# Editing a minibinder against a DUF4440 domain-containing protein

The target was a DUF4440 domain-containing protein from Massilia.

Target sequence: MRLLPVLLLAALSSCLPAPAHADAAGGGVGASVASREVSAIRDAEHKRAMAVAGRDVEALRNLIGGEYYHVESNGRVRTKTEFLQALARDEFRLSNYGVDEMEITLVGGGRAAVVTGRFHAHMQTLHMVRQFRGRYVRIWTLHPEGWRNTLHQSTEIRPATTVPAGEPRNLPLQ

Starting binder: MDDDLDDSEYFYEILKELLRLLKEWENASDDDSEKAQQKIKDFLDKYRNAKFRSFFEFLLAIIEILFKIFNDSS

Folding the sequences together gives this model.
Amino acid sequence: MRLLPVLLLAALSSCLPAPAHADAAGGGVGASVASREVSAIRDAEHKRAMAVAGRDVEALRNLIGGEYYHVESNGRVRTKTEFLQALARDEFRLSNYGVDEMEITLVGGGRAAVVTGRFHAHMQTLHMVRQFRGRYVRIWTLHPEGWRNTLHQSTEIRPATTVPAGEPRNLPLQ
Amino acid sequence: MDDDLDDSEYFYEILKELLRLLKEWENASDDDSEKAQQKIKDFLDKYRNAKFRSFFEFLLAIIEILFKIFNDSS
Repeated sequence: MRLLPVLLLAALSSCLPAPAHADAAGGGVGASVASREVSAIRDAEHKRAMAVAGRDVEALRNLIGGEYYHVESNGRVRTKTEFLQALARDEFRLSNYGVDEMEITLVGGGRAAVVTGRFHAHMQTLHMVRQFRGRYVRIWTLHPEGWRNTLHQSTEIRPATTVPAGEPRNLPLQ
Repeated sequence: MDDDLDDSEYFYEILKELLRLLKEWENASDDDSEKAQQKIKDFLDKYRNAKFRSFFEFLLAIIEILFKIFNDSS
């Protein structure tokens, strides 16, 4: 995995067009453009959580973009294919998975959303059950077929006593 | 523990600052665009050698996605 060069930011500066307008002035309509986009992202986040908890690879395949950058809580980076393969393996399970404190920030003229929140679950392996909790960040981008998850990163709050010497390389997908 | 941010809260605070800078850049007039972009560059330079290498790579990925979106909208 290679870092993107800082020169990409400079190139953006020299090629910046006028952003596509998001109609942020709407306040009197029951469903403004921003409100609809936020609602769509909240729905997509719910579907993703259900698909991960249920190990529904096909549902996740449809929610995740073709270019996908997934950083696990241990720092491991996975592509879409690697993430879906890790989900399909049955070496561990997440139970009682949920999220709270979800915040949705529209960027890119409303064509991207940064979602932040807290996650919590119990991770089950053959030999143990432990808490798996922390914070996550996901980025959704708007495609012709709808919103797709293109970036994911999580950071785990681990108990100080967690020392699983035999834990598989396949850590939790959150 | 009481006064220390754990890693997840530390990352969250850094991300919130990046989001603020990205919104500032997105809303900048043509006259202010270079200054807003310089703030993002300075922010990235601040964290380039942070102990959380995968987090820095994630910050760069966010910026790359926004760059692609702006290029596609032109």

All structures were computer models, and the effects on binding were predicted from their interfaces rather than measured.

## 1. L19H and F67Q

The variant bearing L19H and F67Q was predicted to engage the target far less tightly than the template, the best design so far and here the starting binder. Leu19, on binder helix 1, had rested against target Val114, and Phe67, on helix 3, against target Ala11. The variant could not be placed reliably. Making hydrophobic contacts polar probably hurt, but the two effects could not be separated.

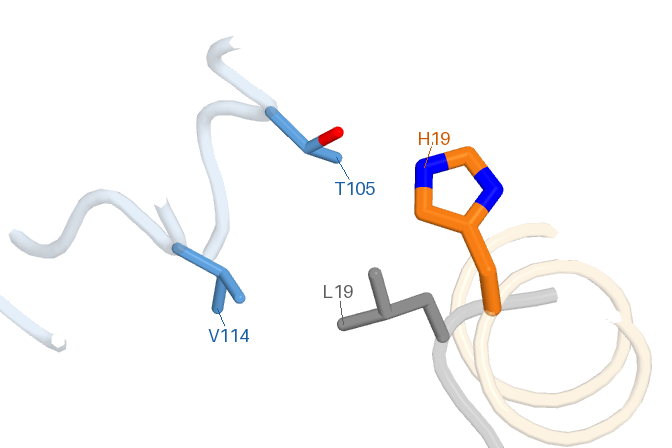
L19H overlaid on the template's pose, with the old side chain gray, the new one orange, and target Thr105 and Val114 blue. The close-ups each come from a single predicted structure, whose polar contacts are dashed; the discussion ignores those that don't recur across predictions.

## 2. E26K and E34L

Following E26K and E34L, the binder was expected to bind much less tightly. Its Glu26 had touched target Val107 and hydrogen-bonded to the backbone of Gly108 and Gly109, while its Glu34 had no regular partner. No dependable pose emerged. Lysine cannot accept hydrogen bonds as a carboxylate does, making E26K the likelier cause, though it was not tested alone.

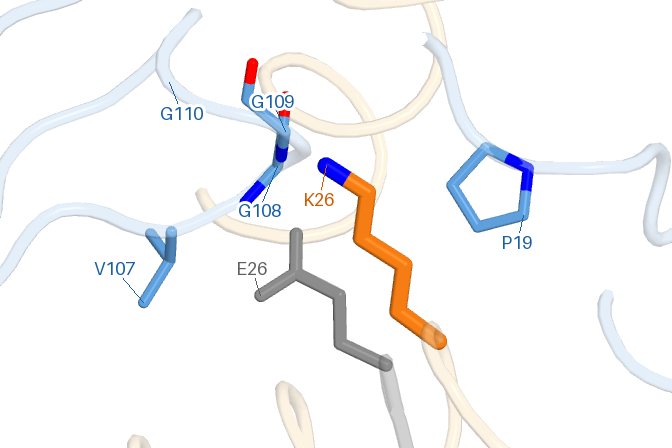
E26K overlaid on the template's pose, near target Val107, Gly108 and Gly109.

## 3. E9R

With E9R, predicted affinity fell. Binder Glu9 had formed salt bridges with target Arg118 and Arg135. Arg9 found no lasting contact, the binder shifted, and its Ser8 also left target Arg135. Reversing the charge beside two arginines presumably replaced attraction with repulsion.

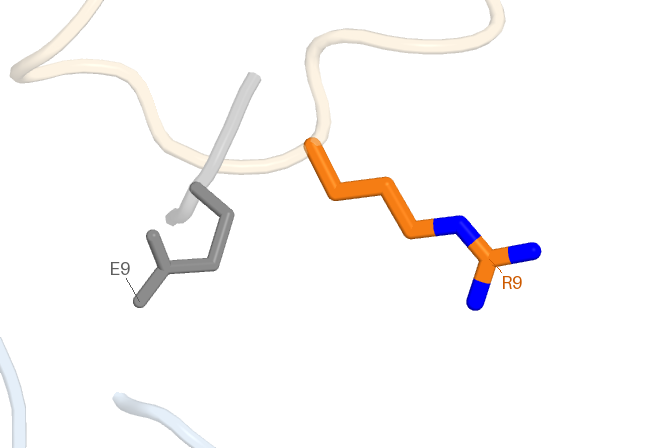
E9R, with the template overlaid on the new pose and no target residue close enough to draw.

## 4. K23R

For K23R, the affinity prediction was a decline from the template. Binder Lys23 had donated a hydrogen bond to the backbone of target Leu106; Arg23 instead lay against target Thr105 and Val107. Binder Phe58 and Ala61 also lost packing. Since the charge was conserved, the geometry of lysine's bond may have mattered.

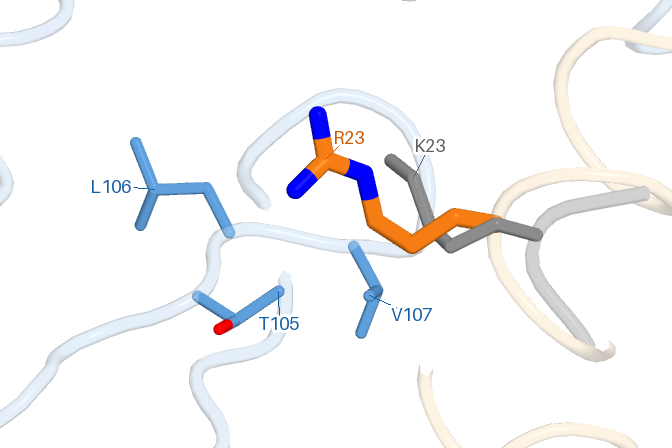
K23R beside target Thr105, Leu106 and Val107.

## 5. L66F

The variant bearing L66F engaged the target about as tightly as the template in the prediction, and was not kept. Both side chains met target Val107, so there was apparently room for a ring. New hydrogen bonds from binder Gln37 and Ser54 to the target backbone accompanied the loss of one between binder Tyr12 and target Glu103.

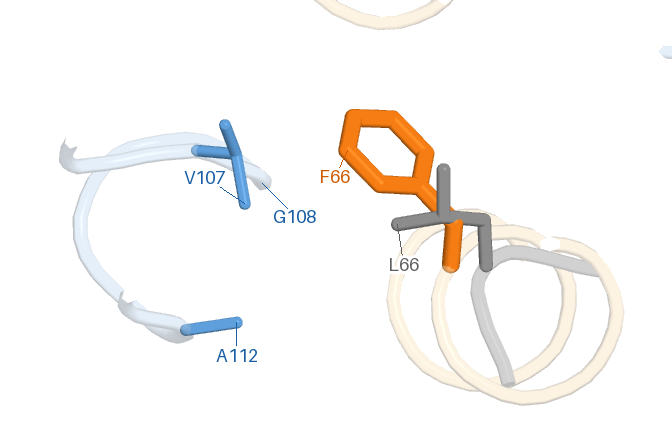
L66F beside target Val107, Gly108 and Ala112.

## 6. K23E

Following K23E, modelled binding was weaker, and the binder's placement became uncertain. Glutamate cannot donate the hydrogen bond that Lys23 had made to the backbone of target Leu106. Together with K23R, this suggested that the bond was worth preserving.

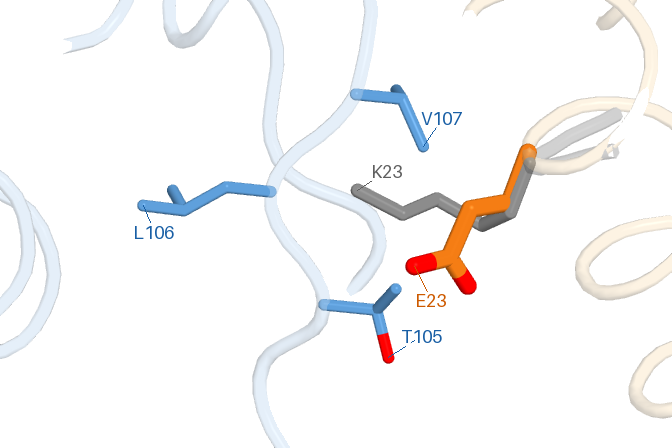
K23E overlaid on the template's pose, near target Thr105, Leu106 and Val107.

## 7. Y12H

With Y12H, computed affinity rose sharply, and this variant became the template. Binder Tyr12 had hydrogen-bonded to target Glu103 and leaned on Thr116 and Arg135. His12 kept the packing against Arg135 and hydrogen-bonded to it instead, while binder Trp25 lost touch with target Leu16. A neutral imidazole can accept a hydrogen bond from arginine, so the smaller ring may have better secured a residue already held by binder Glu9.

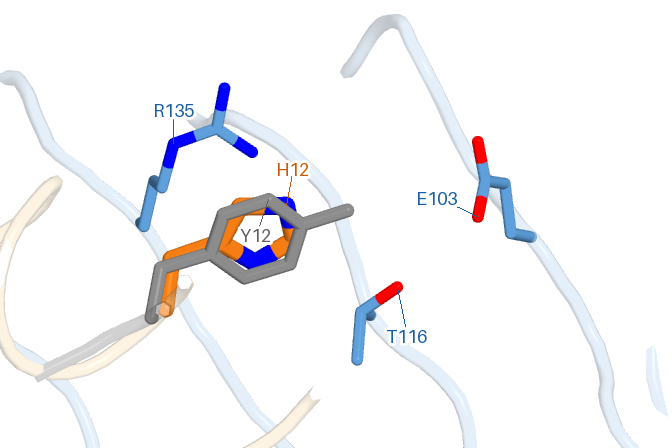
Y12H among target Glu103, Thr116 and Arg135.

## 8. I63S

For I63S, the predicted result was a steep decline in affinity from the new template. Binder Ile63 had contacted target Leu8, whereas Ser63 had no steady partner. The binder moved, and its Glu57 and Phe58 lost interactions with target Tyr69. Serine was probably too small and polar to replace the hydrophobic contact.

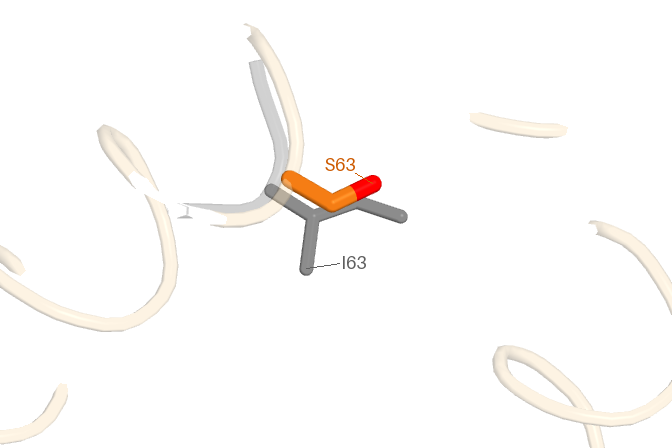
I63S, with the template overlaid on the new pose and no target residue within drawing range.

## 9. F55Q and F67E

The variant bearing F55Q and F67E was predicted to hold the target more tightly, and both edits joined Y12H in the template. Binder Phe55 had packed against target Gln153; Gln55 only grazed Gln153 and Thr155. Binder Phe67 had met target Leu12 in the previous template, whereas Glu67 lay against target Leu8 and Cys15.

The pose changed, bringing binder Ser54 onto target Val71. Removing bulky rings may have allowed better seating, but neither edit could be credited alone. Tolerance of a polar residue at binder position 67 also cast suspicion on L19H in variant 1.

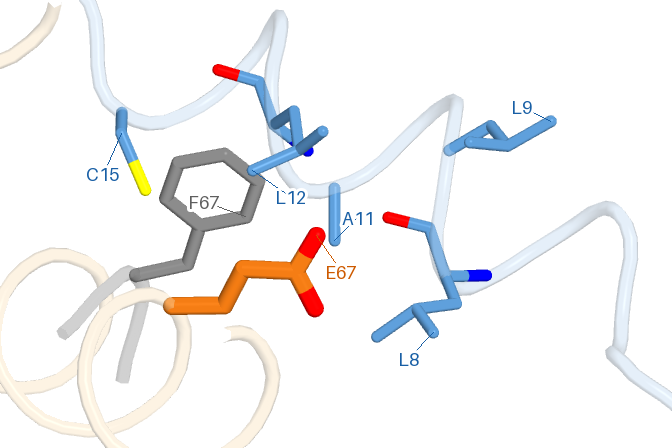
F67E near target Leu8, Leu12 and Cys15.

## 10. F11Q and D30P

Following F11Q and D30P, binding was expected to be far weaker. Binder Phe11 had rested on target Gln153, and Gln11 hydrogen-bonded to it instead. Binder position 30 made no steady contact before or after. The binder shifted, losing the salt bridge from its Glu9 to target Arg118. A hydrogen bond, which must compete with water, may have been a poor exchange for aromatic packing, although proline could also have disturbed helix 2.

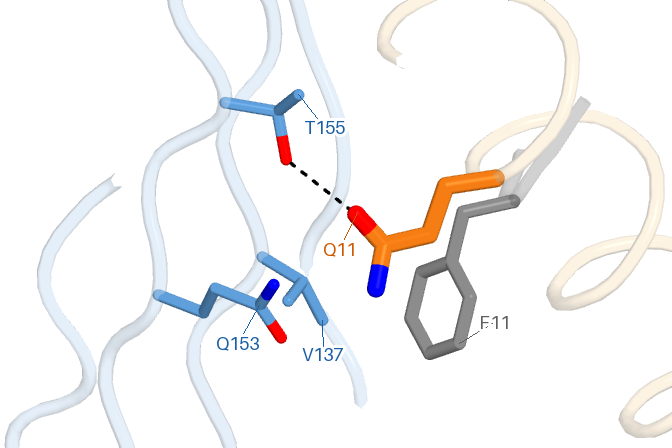
F11Q beside target Val137, Gln153 and Thr155.

## 11. I69V

With I69V, modelled affinity dropped steeply. Binder Ile69 had touched target Gly108 and Arg111; the shorter valine kept Arg111 but exchanged Gly108 for Thr141. As the pose shifted, binder Phe52 left target Asn74 and Gly75, and binder Ser54 left target Val71. Removing a single methylene group apparently unsettled contacts at the other end of helix 3.

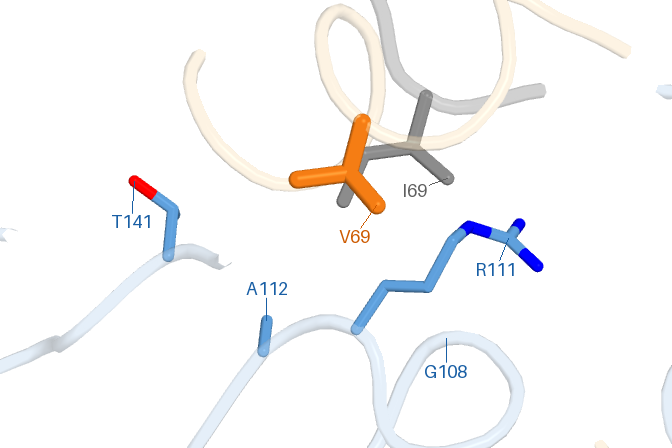
I69V among target Gly108, Arg111, Ala112 and Thr141.

## 12. R53M and I65D

For R53M with I65D, the affinity prediction was a large decline. Binder position 53 had no stable partner in either form. Binder Ile65 had packed against target Thr141 and Leu151, but Asp65 merely brushed Ile139, Thr141 and Thr150. The binder moved, and its Phe52 and Ser54 again lost packing. A short, charged residue at a largely nonpolar site was the more plausible cause, though it was not isolated.

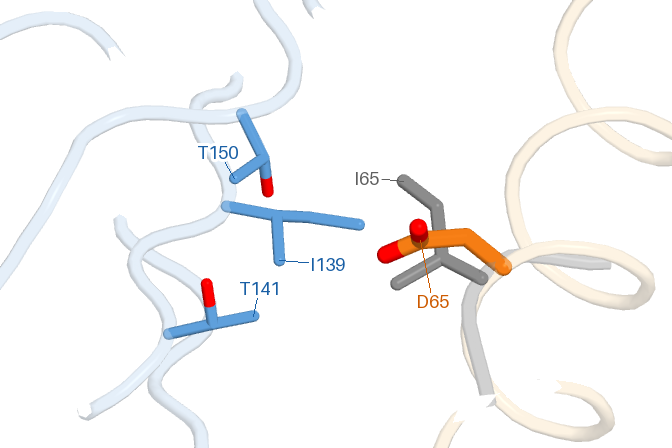
I65D near target Ile139, Thr141 and Thr150, with the template overlaid on the new pose.

## 13. F52H

The variant bearing F52H was computed to engage the target far less tightly than the template. Phe52, in a binder loop, had covered target Asn74 and Gly75. His52 made no persistent contact, and in the altered pose binder Ser54 lost its hold on target Val71 and Gly75. Glycine leaves the backbone exposed, which may have suited the larger, less polar ring.

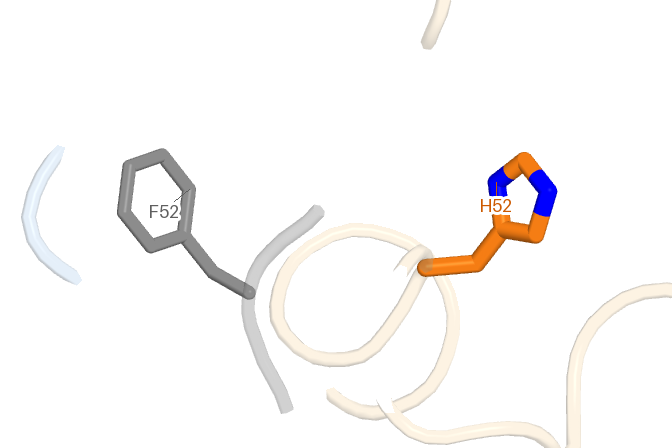
F52H, with the template overlaid on the new pose and no target residue near enough to show.

## 14. E13K

Following E13K, the binder was expected to bind about as tightly as the template, which stayed unchanged. Neither side chain at this helix 1 position consistently reached the target, probably explaining why charge reversal mattered less here than at Glu9. A new salt bridge between binder Lys16 and target Glu103 brought no evident benefit.

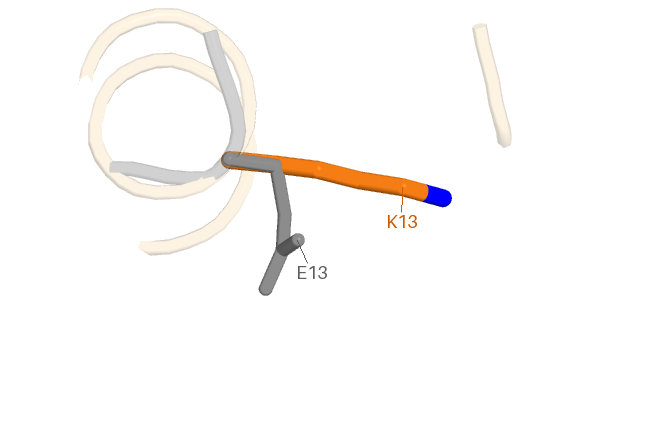
E13K, with no target residue close enough to draw.

## 15. E57Q and I65R

With E57Q and I65R, predicted affinity fell. Binder Glu57 had hydrogen-bonded to and packed against target Tyr69, which Gln57 scarcely reached. Binder Arg65 retained target Leu151, lost Thr141, and contacted the target's Glu67, bonding to its backbone. Binder Phe52 and Ser54 once more lost packing in a shifted pose. Either edit could have been responsible, although both variants with a charge at position 65 fared worse.

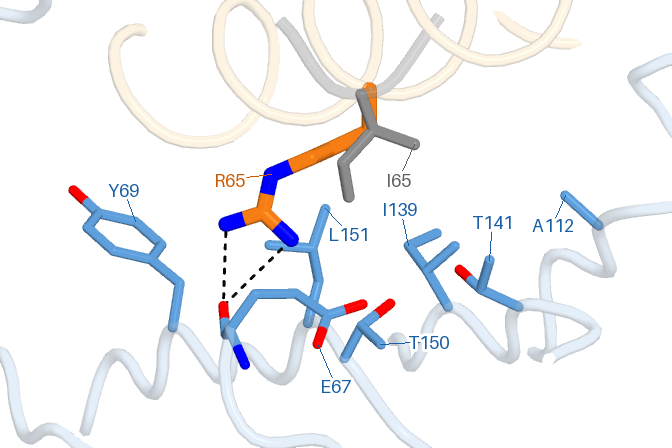
I65R near target Glu67, Tyr69, Thr141 and Leu151.

## 16. D30P and K46L

For D30P with K46L, computed affinity showed no clear departure from the template, and neither edit was kept. Unlike Asp30, binder Pro30 reached target Pro17, while binder position 46, also on helix 2, remained without a steady partner. The pose shifted, and binder Glu57 stopped packing against target Tyr69. Proline's apparent harmlessness here pointed toward F11Q as the trouble in variant 10.

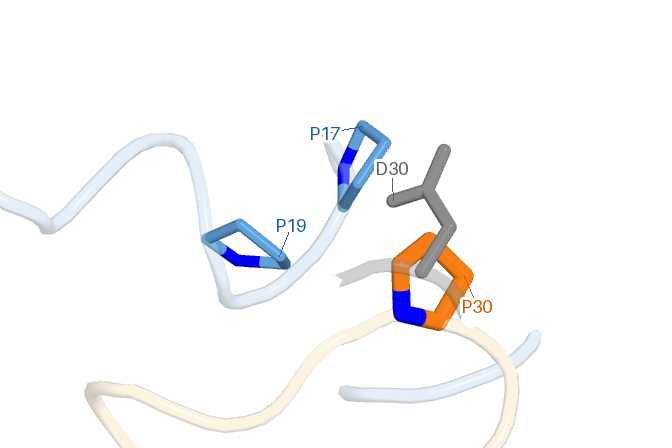
D30P beside target Pro17 and Pro19.

## The best design and what this target wants

The best design was variant 9, carrying Y12H, F55Q and F67E. It was predicted to bind far more tightly than the starting binder, through a confidently modelled interface.

Final sequence: MDDDLDDSEYFHEILKELLRLLKEWENASDDDSEKAQQKIKDFLDKYRNAKFRSQFEFLLAIIEILEKIFNDSS

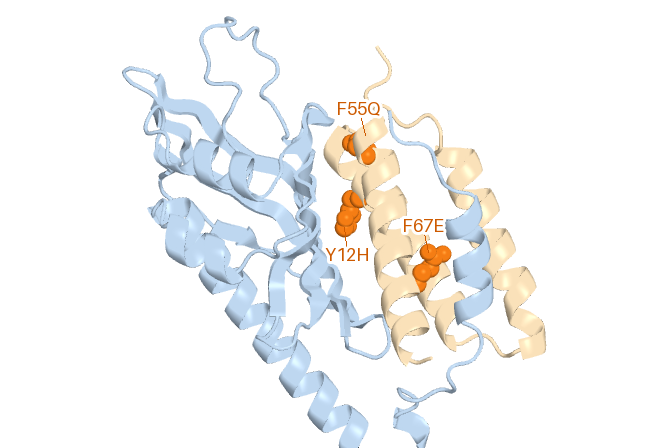
The whole final complex, with the target pale blue, the binder pale orange, and the side chains changed by Y12H, F55Q and F67E as orange spheres.

On binder helix 1, the predictions favored acidic Glu9 facing target Arg118 and Arg135, with His12 as a compact hydrogen-bonding partner for Arg135. They also favored Lys23 as a donor to the target backbone. Paired edits suggested, less firmly, keeping aromatic Phe11, hydrophobic Leu19 and the acceptor Glu26.

In and just before binder helix 3, they favored a phenyl ring at 52 against target Asn74 and Gly75, and full-sized isoleucines at 63 and 69. Nonpolar Ile65 and hydrogen-bonding Glu57 were probably worth retaining, while Gln55 and Glu67 helped when introduced together. Binder Phe58 packed broadly across the target's strands but was never edited.

The predictions argued against a positive charge facing the target's arginine pair, against giving up Lys23's backbone bond, and against shrinking or charging the helix 3 isoleucines. Weaker predicted binding repeatedly came with Phe52 leaving its target loop, even when new contacts appeared elsewhere.